# Mutants of a minibinder against a Colwelliaceae gp16 family protein

Target, a gp16 family protein from Colwelliaceae: MAAQYRPKSWYIKLIHIAKNQLQLDDDLYRSNLKELTGKSSCADMTIPDLVKVLEHMKKSGFKVTSNNKPKLTGPHAKLFSLWQEMADAGYIKNRTYSALEAWATANCKTKNGGVPVAKLEWFTPMMFSQAIEQLKTWNQRELCKARNIEA

Starting binder: SSYEERIDEVLEELDDLYDQLMERMRPGLAKEFSKYYFRFVSYNFGNLEKLRELRRDMRKQLRRDKAAQ

All structures and effects on binding are computed estimates, not measurements.

## 1. E4A and Y43G

In the starting binder, the first incumbent, E4 in helix 1 has no stable target contact, while Y43 in helix 2 rests against target N68. This mutant's predicted binding is far weaker than the incumbent's. No reliable pose emerges. Glycine removes an aromatic contact and may loosen the helix, although E4A could contribute.

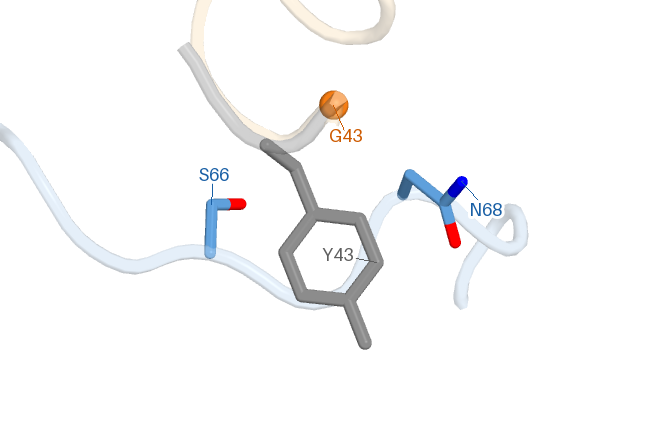
Y43G overlaid on the incumbent's pose near target S66 and N68, with the old side chain gray, the new orange and target residues blue. In every panel, a dashed line is a polar contact in that particular model; the text counts only contacts that most of the models share.

## 2. S42V and Q61A

Binder S42 in helix 2 grazes target I17, F62, K63 and V64. Q61 in helix 3 hydrogen-bonds to the backbone of target P116 and A118 and packs against V117, A118 and W122. The change seems to hurt predicted binding severely. The model cannot place the binder with confidence, plausibly because alanine lacks glutamine's reach and hydrogen-bonding amide.

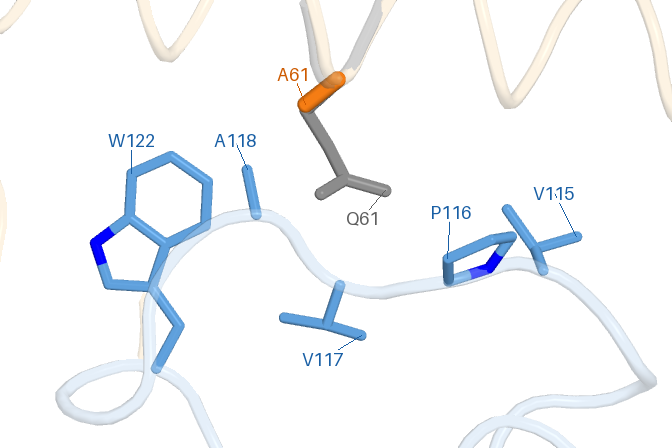
Q61A overlaid on the incumbent's pose beside target V115 to A118 and W122.

## 3. E4V and F45H

Binder E4 has no lasting target contact, whereas F45, in a loop, lies against target W10, K13, L14 and I17. For this mutant, the modelled interface binds much worse. Its pose is uncertain. A smaller, more polar ring may suit this largely hydrophobic patch poorly.

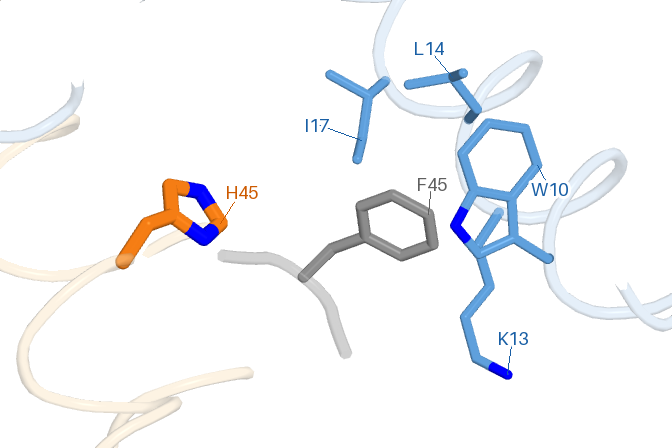
F45H overlaid on the incumbent's pose among target W10, K13, L14 and I17.

## 4. R64Y and D65L

In binder helix 3, R64 packs against target P116 and hydrogen-bonds to its backbone, while D65 brushes target V115. With R64Y and D65L, predicted binding comes out stronger, and this mutant becomes the incumbent.

Y64 packs against target P116 and A118, and L65 against target V115. Nonpolar surfaces probably suit this loop better than charges, outweighing the lost hydrogen bond and the lost contact of binder Q61 with target V117. Neither mutation can be credited alone.

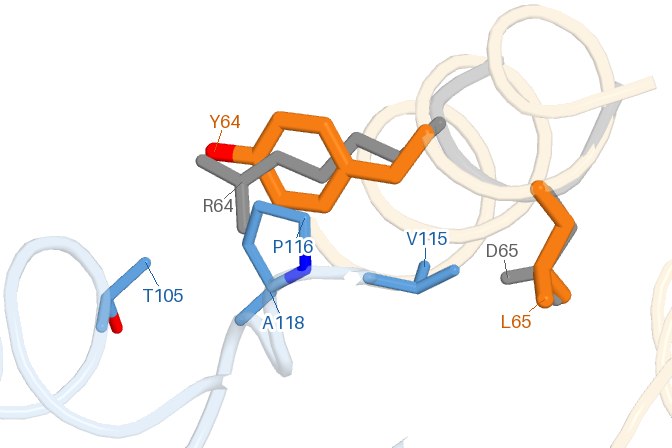
R64Y and D65L near target T105, V115, P116 and A118, with the old binder overlaid on the new pose.

## 5. F33L and M58R

Binder F33 in helix 2 and M58 in helix 3 both press against target W122. Expected affinity after F33L and M58R stands far below the incumbent's. No dependable pose is found. Shrinking one hydrophobic neighbor of the tryptophan and charging another probably disrupts the packing around it.

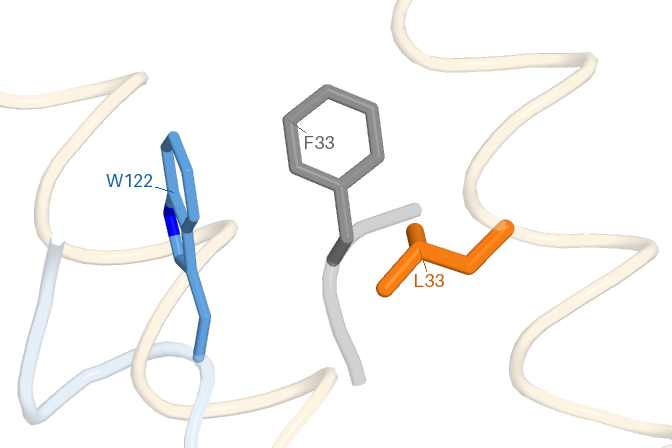
F33L overlaid on the incumbent's pose next to target W122.

## 6. D8F and D57W

Binder D8 in helix 1 skims target Y5 and W10. D57 in helix 3 contacts target K119 and W122, forming a salt bridge with the lysine. Binding of this mutant is computed to be much weaker than the incumbent's. Its placement is unresolved. Tryptophan cannot preserve the salt bridge and may crowd the site, though D8F also adds bulk.

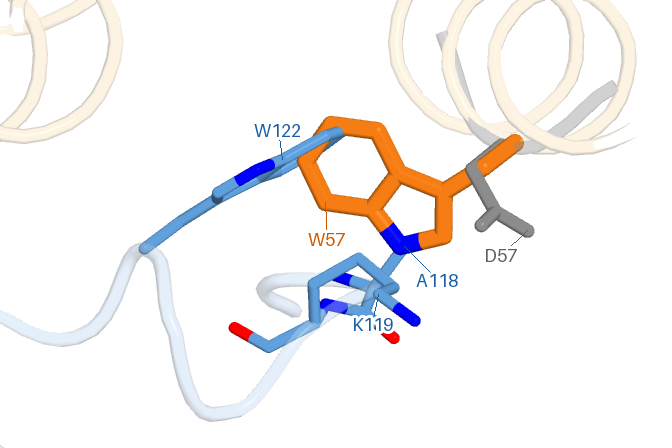
D57W overlaid on the incumbent's pose near target A118, K119 and W122.

## 7. D15S and L29Y

Binder D15 in helix 1 initially hydrogen-bonds to target H16 and N20 but has no stable contact in the incumbent. L29 in helix 2 sits against target V117 and W122. These mutations seem to hurt predicted binding.

S15 makes no lasting contact. Y29 meets target N112 and V117 but loses W122, while binder Q61 gains packing on target A118. The larger ring perhaps fits less well beside the tryptophan.

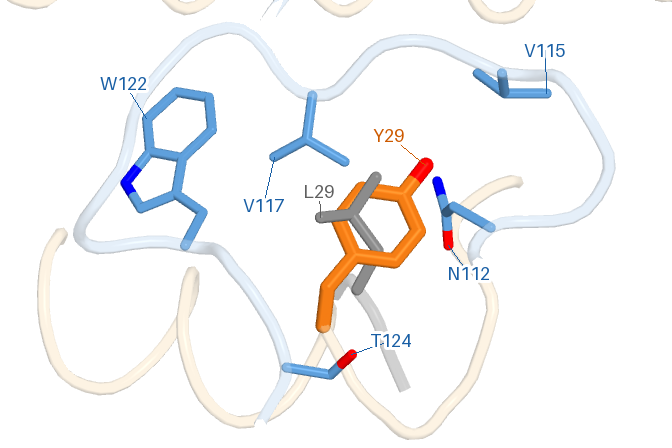
L29Y among target N112, V115, V117, W122 and T124.

## 8. Y3E and G28E

Binder Y3 in helix 1 has no persistent target contact, and G28 in helix 2 only grazes target T124. For this mutant, the interface is predicted to bind better, making it the incumbent, with Y64 and L65 retained.

E3 remains without stable contact and E28 still only grazes target T124, although binder Q61 regains target V117. The mutated residues' contacts do not explain the gain. Replacing glycine may steady helix 2, or added negative charge may complement the lysine-rich target.

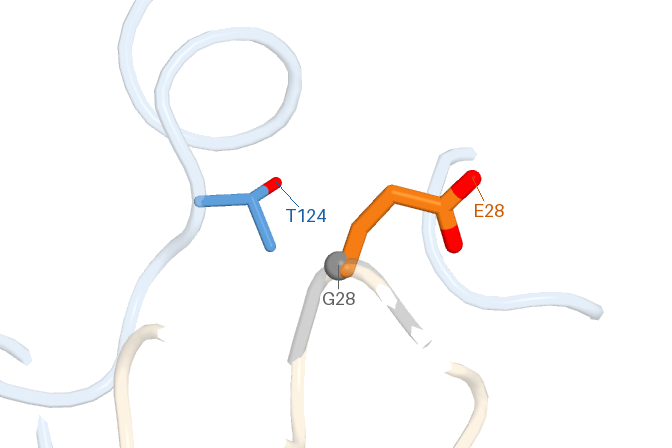
G28E near target T124, with the old binder overlaid on the new pose.

## 9. D57G and M58F

Binder D57 forms a salt bridge with target K119, and both D57 and M58 pack against target W122. With D57G and M58F, modelled binding comes out weaker than the incumbent's.

F58 keeps the tryptophan contact, but G57 only brushes target A118 and W122. Binder Y36 gains a hydrogen bond to target E121, while binder F38 loses target N20. As with D57W, the missing salt bridge is a plausible cause.

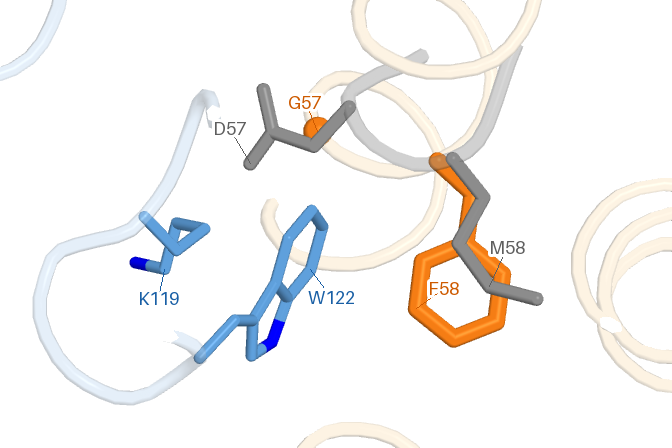
D57G and M58F beside target K119 and W122.

## 10. E4F and F33L

Binder E4 now hydrogen-bonds to target Y5, and F33 rests on target W122. Predicted affinity after E4F and F33L stands below the incumbent's.

The pose shifts. F4 trades the hydrogen bond for packing against target R6, while L33 keeps target W122 and binder E32 gains it. The lost bond or the smaller side chain at 33 could be responsible. That a pose survives hints that M58R matters in mutant 5, though the backgrounds differ.

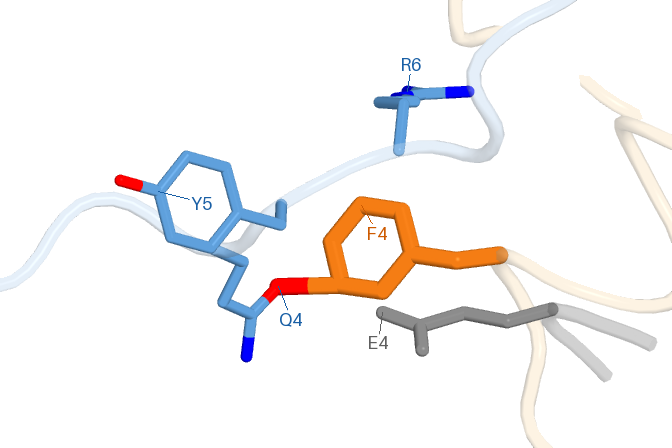
E4F near target Q4, Y5 and R6.

## 11. Y43E and N47D

Binder Y43 now lies along target S66, N67, N68 and K69, while loop residue N47 has no stable contact. This mutant's computed binding is weaker than the incumbent's.

E43 retains only target K69, D47 finds no steady partner, and binder F38 loses target N20. Together with Y43G, this suggests that the target loop favors a broad ring.

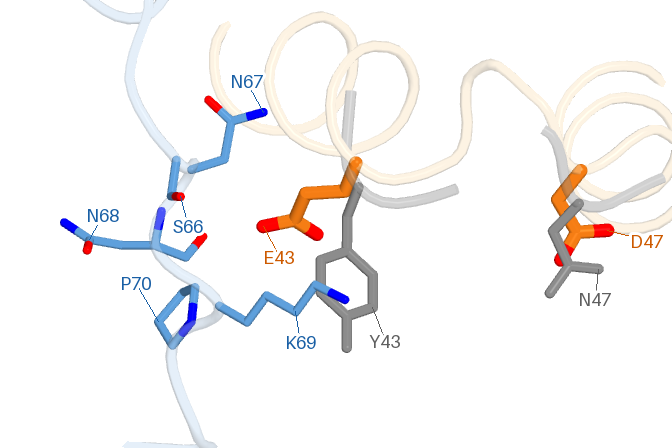
Y43E and N47D with target residues S66 to P70.

## 12. D15Y and Q61R

Binder D15 lightly touches target K13. Q61 hydrogen-bonds to the backbone of target P116 and A118 and contacts V117 and W122. The change appears to hurt predicted binding greatly. No credible pose results. Arginine can donate hydrogen bonds, but its length and charge may not fit here; the bulk of Y15 could also interfere.

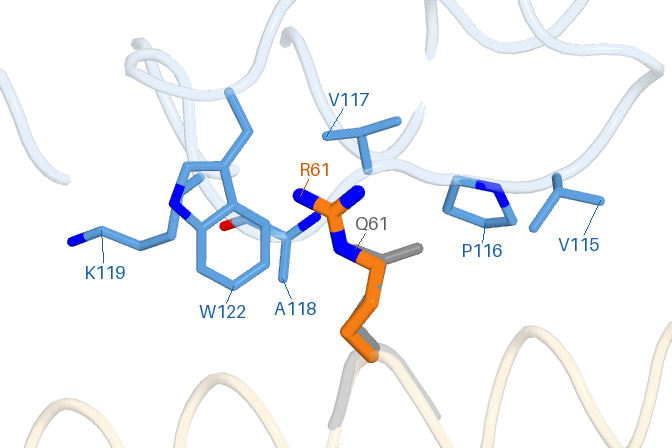
Q61R overlaid on the incumbent's pose near target V115 to K119 and W122.

## 13. F45Y and K60G

Binder F45 packs against target W10 and K13, and K60 in helix 3 against target A118. For this mutant, the modelled interface binds worse.

Y45 keeps both contacts, adds target S9 and hydrogen-bonds to the backbone of S9 and W10, while G60 loses stable contact. Glycine may destabilize helix 3, or, as with F45H, a more polar ring may be unfavorable despite the new bonds.

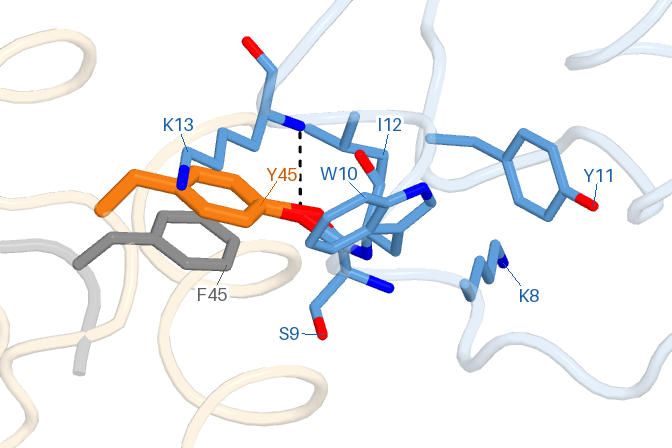
F45Y beside target residues K8 to K13.

## 14. Y36I and Q61I

Binder Y36 in helix 2 lies against target E121 and W122, and Q61 bonds to the backbone of target P116 and A118. With Y36I and Q61I, predicted binding comes out far weaker than the incumbent's. The pose is indeterminate. Isoleucine offers neither a ring nor an amide, so both mutations probably weaken the region around target W122.

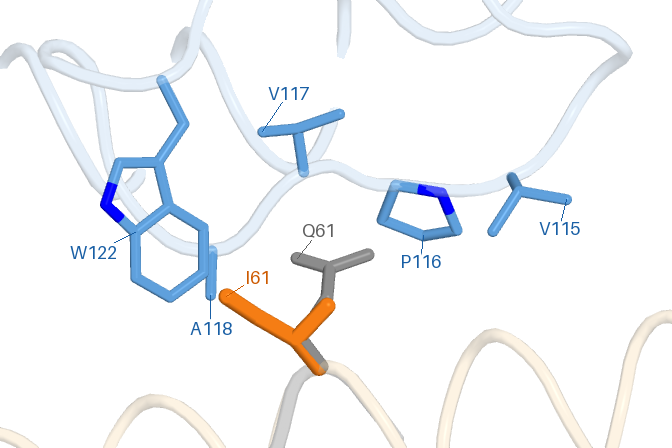
Q61I overlaid on the incumbent's pose beside target V115 to A118 and W122.

## 15. E28R and S42E

Binder E28 skims target T124, and S42 now packs against target I17. Expected affinity after E28R and S42E stands below the incumbent's.

R28 still only skims target T124. E42 leaves target I17 for a salt bridge with K13, and binder F38 loses target N20. The lost packing or the charge reversal at 28 may outweigh the new ion pair.

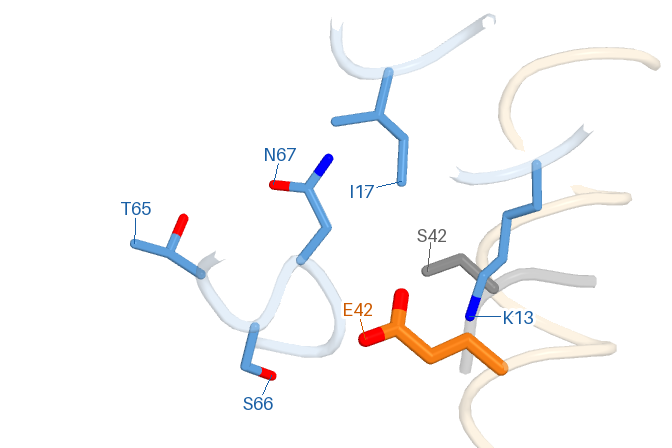
S42E near target K13, I17 and T65 to N67.

## 16. E32D and F38M

In binder helix 2, E32 contacts target T124, and F38 lies against target H16, I17 and N20. This mutant's predicted binding is weaker than the incumbent's.

The pose shifts: D32 merely brushes target T124 and P125, and M38 has no stable contact. Binder L29 gains target T124, and binder Y36 hydrogen-bonds to target E121. These gains apparently cannot offset the shorter acid and the missing ring.

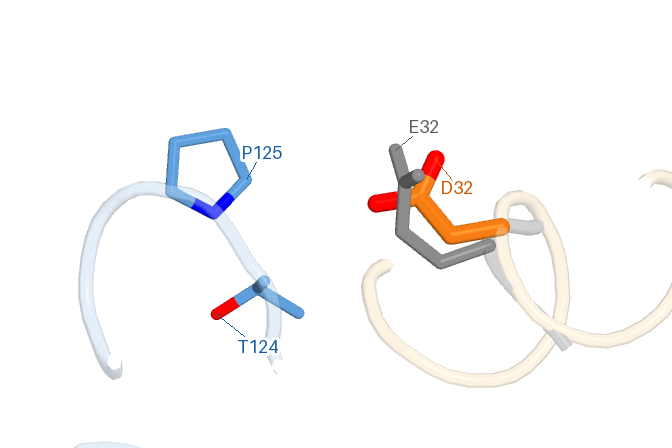
E32D near target T124 and P125, with the old binder overlaid on the new pose.

## Best design and target preferences

Mutant 8, carrying Y3E, G28E, R64Y and D65L, is best overall, with a confidently modelled interface and far stronger predicted binding than the starting binder.

Final binder: SSEEERIDEVLEELDDLYDQLMERMRPELAKEFSKYYFRFVSYNFGNLEKLRELRRDMRKQLRYLKAAQ

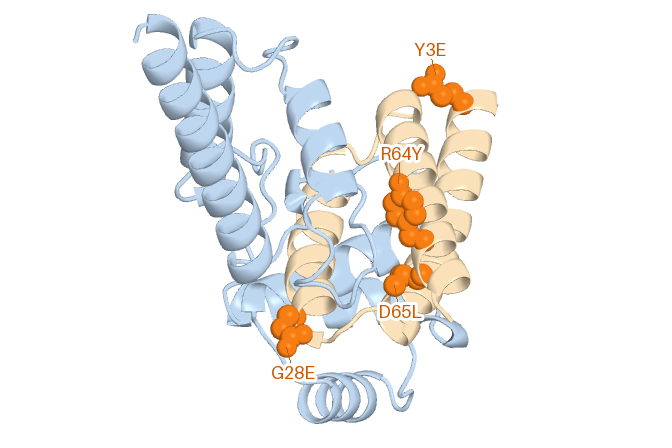
The final complex, with the target pale blue, the binder pale orange and side chains differing from the start as orange spheres.

Because mutations come in pairs, individual preferences are inferences. The predictions favor surrounding target W122 with hydrophobic and aromatic binder residues L29, F33, Y36 and M58, alongside an acid at 57 for target K119. Glutamine at 61, which bonds to the backbone of target P116 and A118, appears especially important: every mutant replacing it loses a reliable pose. Nearby, aromatic Y64 and aliphatic L65 suit target V115, P116 and A118.

Elsewhere, the predictions favor binder rings at 38 for target H16, I17 and N20, at 43 for target S66 to K69, and at 45 for target W10 and K13, with a small serine at 42 against target I17. Glutamates at binder positions 3 and 28 are favored together for unclear reasons, and those at 4 and 32 appear worth keeping for target Y5 and T124.

The predictions argue against glycine at helical contact positions, against removing interface rings or making them more polar, and against sacrificing packing for a new hydrogen bond or salt bridge.